# Designing a binder for the ATP synthase epsilon chain

Target, the ATP synthase epsilon chain: MARTPFQVEILSPEGEVFNDEVEMLSTRTAVGSIGVLANHQPLLALLEPAELRLYRSESDVLTFAQGEGYLQMSGNHALVLVDEVYERDQIDVGDLRERLRKVEERLSSAEDDSEEQRTAQREQRRFEAFIKMAEGPSGS

Starting binder: SKGRTVDIDISNLSLDEIKRVLKFALSFGINVIFKDGDKIVEEVDAKESNDEDEVIEKIKKYRQ

Modelled complex:
Amino acid sequence: MARTPFQVEILSPEGEVFNDEVEMLSTRTAVGSIGVLANHQPLLALLEPAELRLYRSESDVLTFAQGEGYLQMSGNHALVLVDEVYERDQIDVGDLRERLRKVEERLSSAEDDSEEQRTAQREQRRFEAFIKMAEGPSGS
Amino acid sequence: SKGRTVDIDISNLSLDEIKRVLKFALSFGINVIFKDGDKIVEEVDAKESNDEDEVIEKIKKYRQ
């Protein structure tokens, strides 16, 4: 059974990552998992690092690893603003581990309770979450 | 040169929520257009020096 499509726009500092119609968007917010369909009531949700799924149909699903950000649904248009996002299959764990090392160096030199420290802590949490999503806890 | 711009409907947002999303978007260099339905309430250019509290005060005055 076909669902009504709605526009989803995903932006990161690197640019527009997605801008097309989907039938459903699902992700995790600070207060739990959320699913969004067309004509969903207006909302603004704080996003935590998690999987973001875009359902173009029941069998056509795009899966992203998303960082922190906001999801706004208004006017039958979903806007996803995130600090970093990758298609799940394109996560480069080696790159993330190297970036994690660099962030840990920044933390070791950052002043306590500084903007530099807070920024580096957010980056550290994001990289750790992305690595966890890519590697998983399963016994492979 | 070409800044990316997002439209954010404020009709159901608190001033605190508006400030948080503004702060987040500006940190990415993304321009923000705050709307109340079809009305443009405030435009914020990420390339300019912005006082976030001043933007919030303008929105607060609009709502009065």
């Amino acid at each position: 059974m076909a669902r009504t499509p709605f526009q989803v726009e995903i932006l990161s500092p690197e640019g527009e990552v997605f801008n097309d119609e989907v039938e459903m968007l699902s992700t995790r917010t600070a207060v739990g998992s959320i699913g969004v369909l067309a004509n969903h009531q207006p909302l603004l949700a704080l996003l935590e690092p998690a999987e973001l799924r875009l359902y173009r149909s029941e069998s056509d699903v795009l899966t992203f690893a998303q960082g922190e950000g906001y999801l706004q649904m208004s006017g039958n248009h979903a806007l996803v603003l995130v600090d970093e996002v990758y298609e799940r299959d394109q996560i480069d764990v080696g790159d993330l581990r190297e970036r994690l090392r660099k962030v840990e160096e920044r933390l070791s030199s950052a002043e306590d309770d500084s903007e530099e420290q807070r920024t580096a802590q957010r980056e550290q949490r994001r990289f750790e979450a992305f690595i966890k999503m890519a590697e998983g806890p399963s016994g492979s | 040169s070409k800044g990316r711009t997002v439209d954010i409907d404020i009709s159901n947002l608190s001033l605190d929520e508006i400030k948080r999303v503004l702060k987040f978007a500006l940190s990415f260099g993304i321009n923000v257009i705050f709307k109340d339905g079809d009305k443009i309430v405030e435009e914020v250019d990420a390339k300019e020096s912005n006082d976030e509290d001043e933007v919030i005060e303008k929105i607060k005055k609009y709502r009065q």

Every structure and binding outcome here is a computational prediction, not a measurement.

## Trial 1: R4→I/I30→F/S49→V

Binder R4 hydrogen-bonds to the backbone of target P13 and touches G15. Binder I30 grazes target L11 and L81, while S49 makes no lasting contact. Where is the variant predicted to land relative to its parent, the starting binder?

Result: Far above it, so it becomes the parent. I4 keeps only the G15 contact, and F30 settles against L11 and L81. The larger ring plausibly fills this hydrophobic patch better, though no substitution is tested alone.

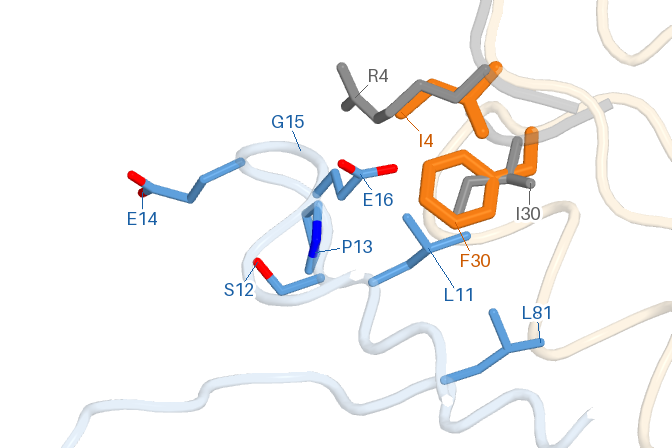
R4→I/I30→F near target L11, P13, G15 and L81, with old side chains gray, new ones orange and target residues blue. Dashes in these pictures mark polar contacts in a single prediction; the description keeps to bonds found in a majority of the models.

## Trial 2: F28→S/E43→K

Binder F28 lies against target P13, L81, V82 and D83; E43 has no stable contact. With these substitutions, is binding predicted to drop?

Result: No, it is predicted to rise sharply, and both carry forward. S28 only brushes P13 and D83, but binder I4 gains target P13, and binder V6 gains target L11 and L81. Removing the ring may let the binder seat better.

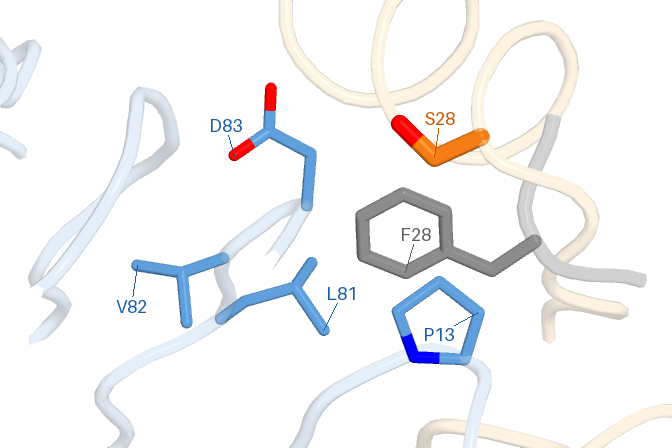
F28→S beside target P13, L81, V82 and D83.

## Trial 3: I8→V/F24→Y/F30→I

Binder I8 skims target Q72 and L81. Binder F24 rests on target E68–Y70 and L81–D83, and F30 on target L11–P13 and L81. Does this give the target a stronger predicted partner?

Result: No, a far weaker one, with no reliable placement. Adding a hydroxyl to one ring and removing the other may disrupt hydrophobic packing.

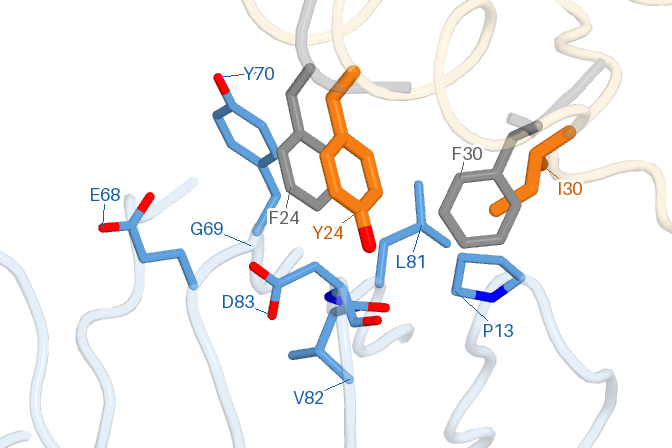
F24→Y/F30→I near target P13, Y70 and L81.

## Trial 4: D7→W/L13→K/F30→M

Binder D7 grazes target L79, binder L13 meets target L44, and binder F30 covers target L11–P13 and L81. Judge the variant: does predicted binding drop?

Result: Yes, steeply, and its position is uncertain. Charged lysine may suit L44 poorly, and methionine lacks phenylalanine's flat face.

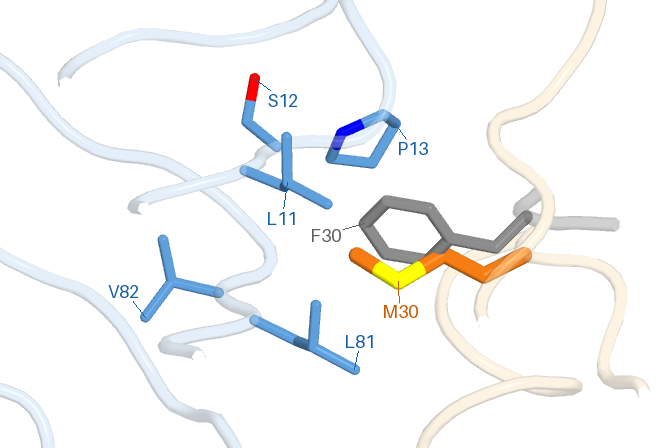
F30→M near target L11, P13 and L81.

## Trial 5: L15→D/S28→E/K47→D

Binder S28, in the first helix, brushes target P13 and D83; L15 and K47 make no lasting contact. Is the variant predicted to hold on as well as before?

Result: Yes, and even better, making it the new parent. E28 forms a salt bridge with target R122, which probably outweighs sitting against the like-charged D83. Binder I4 loses target P13. The new aspartates stay off the interface but could also contribute.

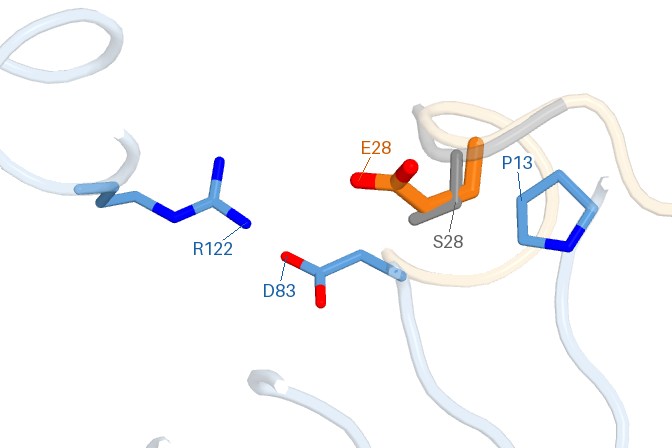
S28→E with target P13, D83 and R122.

## Trial 6: L13→F/E17→M/F30→W

Binder L13 and E17 both touch target L44, while binder F30 covers target L11–P13 and L81. Would these substitutions strengthen the predicted grip?

Result: No, they weaken it greatly, and the parent stays. The binder docks differently: W30 moves to L44, M17 takes over F30's patch, and F13 meets target G69, Y70 and L81. The larger rings may not fit the original arrangement.

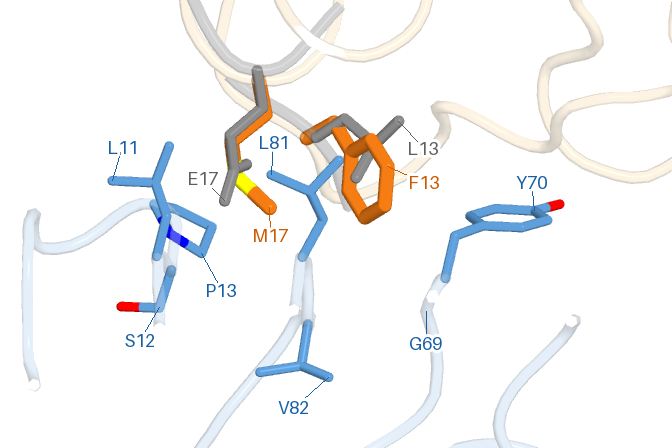
E17→M/L13→F near target L11, Y70 and L81, with the old binder laid onto the new pose.

## Trial 7: D9→L/R20→E/E28→D

Binder D9 hydrogen-bonds to target S74 and, through its backbone, to Q72. Binder R20 skims target Y70, and binder E28 pairs with target R122. Where does the prediction place this variant?

Result: Below the parent. L9 keeps only the backbone bond. The shorter D28 retains the salt bridge and the nearby like charge of target D83, but no longer nestles against that residue. Either loss could matter.

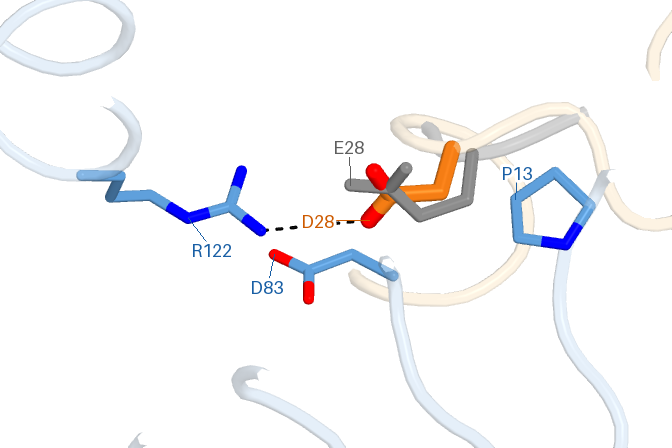
E28→D with target P13, D83 and R122.

## Trial 8: D7→L/R20→F

Binder D7 and R20 lightly touch target L79 and Y70, respectively. Suppose both turn hydrophobic: is binding predicted to drop?

Result: Yes, it is predicted to drop. Neither new side chain makes more contact, and binder D9 loses its hydrogen bond to target S74. Hydrophobic groups probably gain little where they stay exposed.

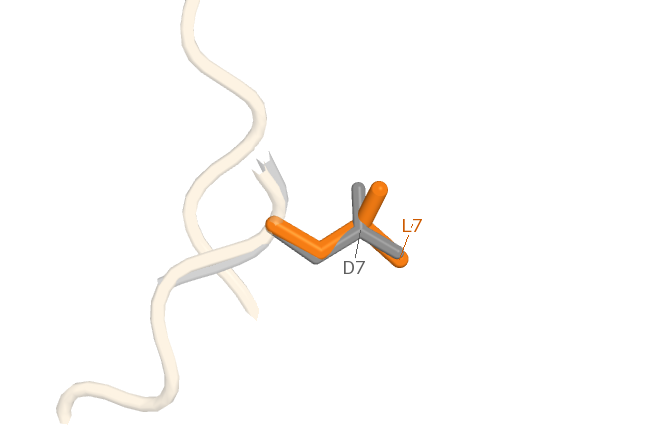
D7→L, with no target residue close enough to draw.

## Trial 9: V21→I/E28→F/G29→E

Binder V21 rests on target Y70, binder E28 bridges to target R122, and binder G29 has no stable contact. Is this a stronger predicted partner than the parent?

Result: No, a much weaker one. I21 keeps Y70, and F28 touches target D83 and R122 but cannot form a salt bridge. Replacing glycine may also strain the binder's loop.

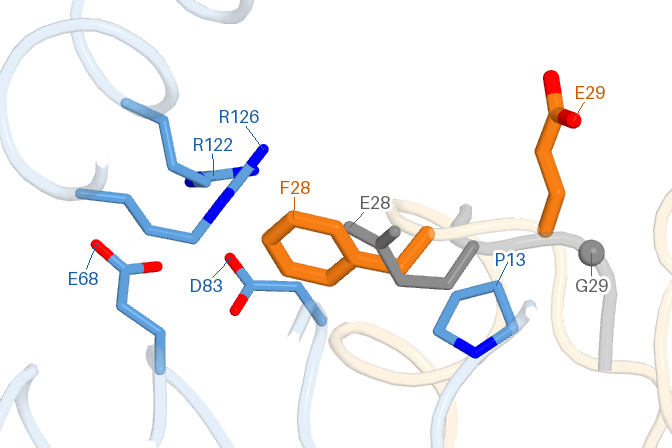
E28→F/G29→E near target D83, R122 and R126.

## Trial 10: I4→N/N12→Y/L13→F

Binder I4, N12 and L13 touch target G15, P42 and L44, respectively. Does predicted binding fall?

Result: Yes, a long way. N4 hydrogen-bonds to the backbone of target S12 and P13, Y12 keeps P42, and F13 spreads across target P42–L44, Q72 and S74. These added contacts do not explain the decline.

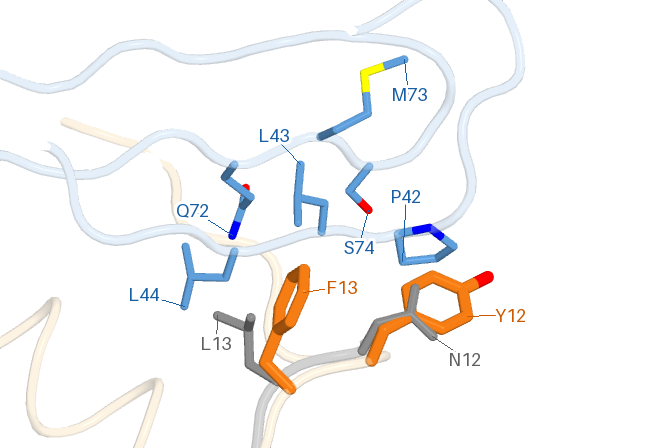
L13→F/N12→Y near target P42, L44, Q72 and S74.

## Trial 11: I4→L/L13→Q/F24→M

Binder I4 meets target G15, binder L13 meets target L44, and binder F24 spans target E68–Y70 and L81–D83. Is the variant expected to hold on as well as the parent?

Result: No, far less well, and it cannot be placed with confidence. A polar group beside L44 and the missing ring are both plausible causes.

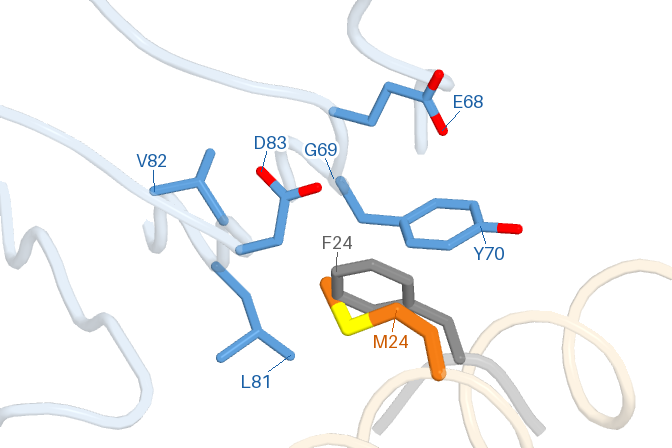
F24→M near target E68, Y70 and L81.

## Trial 12: I4→L/I8→M/A25→R

Binder I4 touches target G15. Binder I8 grazes target Q72 and L79, and binder A25 grazes target L81. Would the modelled grip strengthen?

Result: No, it weakens. L4 keeps G15, M8 only skims Q72, and R25 presses on L81. Binder F24 loses target D83 and binder F30 loses target L11, suggesting that arginine crowds the rings.

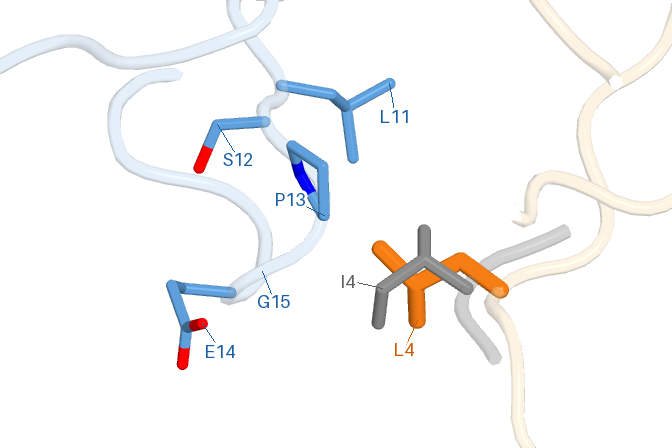
I4→L near target P13 and G15.

## Trial 13: N12→R/F24→L/F30→H

Binder N12 touches target P42, while binder F24 and F30 flank target L81. Where is this variant predicted to land?

Result: Far below the parent, without a dependable binding position. Smaller leucine and more polar histidine may cover the hydrophobic surface poorly.

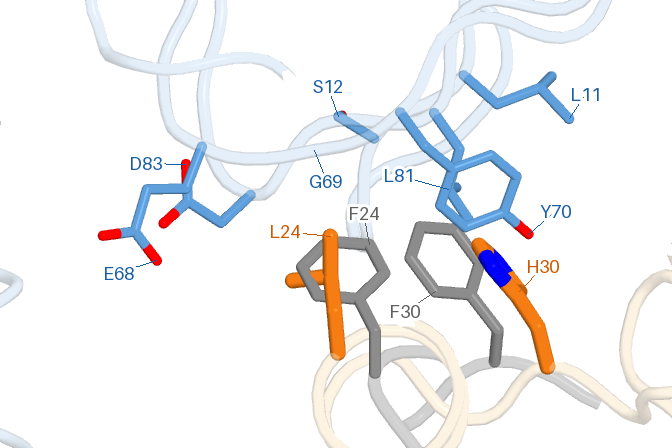
F24→L/F30→H near target L11, Y70 and L81.

## Trial 14: F24→I/E28→P/F30→Y

Binder F24 and F30 again start out flanking target L81, and binder E28 pairs with target R122. With all three replaced, is binding predicted to drop?

Result: Yes, sharply, and the binder shifts. I24 retains only target L81 and V82, P28 touches target P13, and Y30 keeps only target L11. The salt bridge goes, as do the binder's V6, D9 and N12 links to target L81, S74 and P42. Proline may also distort the helix.

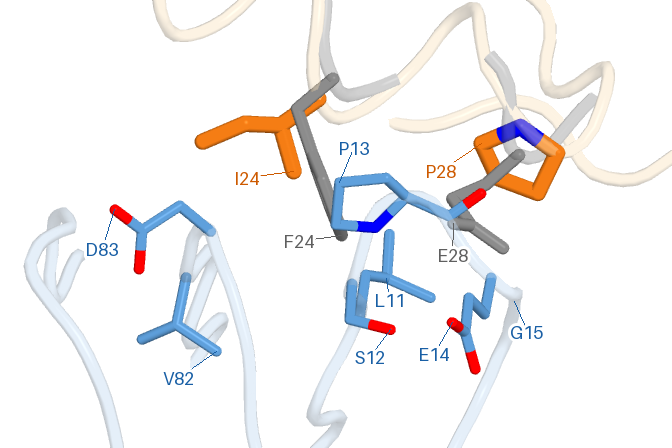
F24→I/E28→P near target P13, V82 and D83, with the old binder laid onto the new pose.

## Trial 15: D7→Y/D9→V/R20→K

Binder D7 and R20 skim target L79 and Y70, and binder D9 hydrogen-bonds to target Q72 and S74. Does the target gain a stronger predicted partner?

Result: No, a roughly equivalent one, so the parent stays. Y7 and K20 remain peripheral. V9 keeps the backbone bond to Q72 and still touches S74, so the hydrogen bond to S74 appears dispensable.

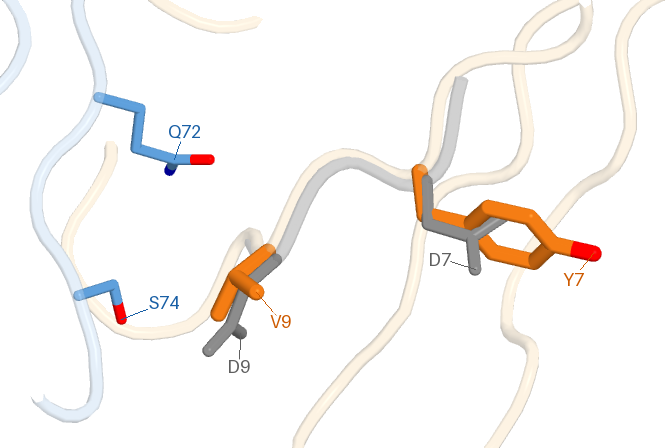
D9→V/D7→Y near target Q72 and S74.

## Trial 16: I4→R/F24→Y/F30→I

Binder I4 lies on target G15, and binder F24 and F30 sit around target L81. Judge this combination: does predicted binding drop?

Result: Yes, heavily, with no trustworthy placement. The starting binder also had R4 and I30, which casts suspicion on Y24, though other positions differ too.

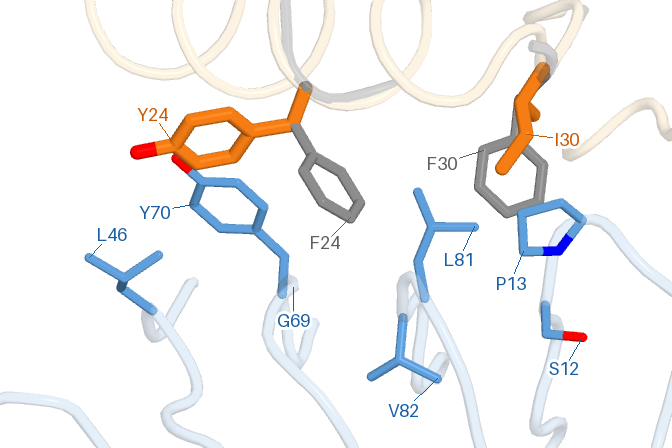
F24→Y/F30→I near target P13, Y70 and L81, with the variant laid onto the earlier design's pose.

## Trial 17: L13→F/E17→D

Binder L13 and E17 share target L44. Is the variant predicted to hold on as well as before?

Result: No, less well. D17 keeps L44, and F13 reaches target P42–L44, Q72 and S74. The contacts give no clear cause, but every L13→F variant so far trails its parent, hinting that the ring is too bulky.

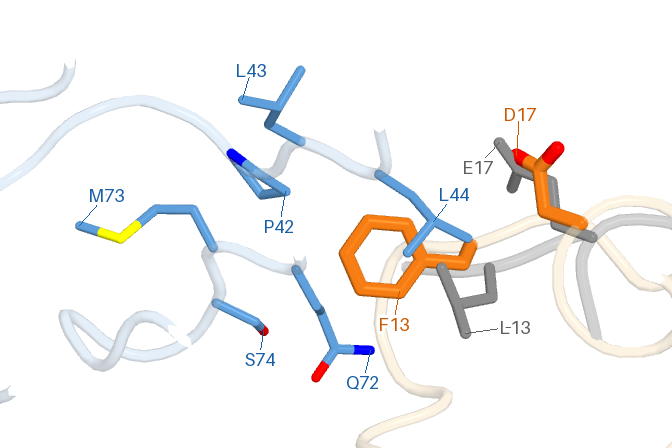
L13→F/E17→D near target P42, L44, Q72 and S74.

## Trial 18: L13→G/F24→Y/A25→K

Binder L13 touches target L44, binder F24 spans target E68–Y70 and L81–D83, and binder A25 grazes target L81. Would the predicted grip tighten?

Result: No, it weakens greatly, and the binder's position is uncertain. Glycine offers L44 no side chain, while tyrosine and lysine may bring too much polarity near L81.

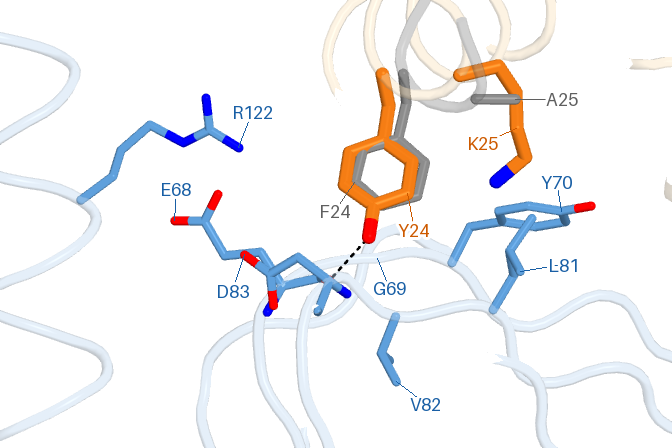
F24→Y/A25→K near target Y70, L81 and D83.

## What the target wants

The best design comes from trial 5 and carries the substitutions of trials 1, 2 and 5. It is predicted to bind far better than the start, with a confidently modelled interface.

Final binder: SKGITVDIDISNLSDDEIKRVLKFALSEGFNVIFKDGDKIVEKVDADEVNDEDEVIEKIKKYRQ

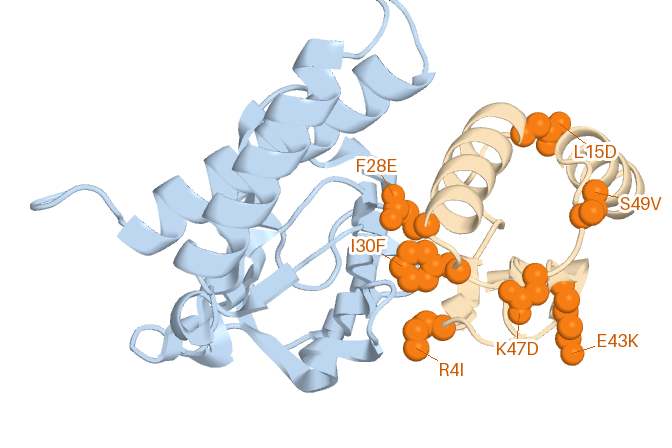
The final complex, with the target pale blue, the binder pale orange and side chains that differ from the start as orange spheres.

The predictions favor hydrophobic cover for the target's strands: binder F24 over target Y70, L81 and V82, and binder F30 over target L11, P13 and L81. Binder V6 adds contact with target L11, L79 and L81, and binder V21 with target Y70. At the edges, they favor binder I4 by target G15, binder L13 against target L44, and binder E28 reaching target R122. Binder position 9 supplies a backbone hydrogen bond to target Q72 and accepts aspartate or valine.

They disfavor replacing F24, F30 or L13, placing phenylalanine or proline at binder position 28, and putting long, charged side chains at 25. Because substitutions always came in groups, these preferences are inferred from recurring patterns.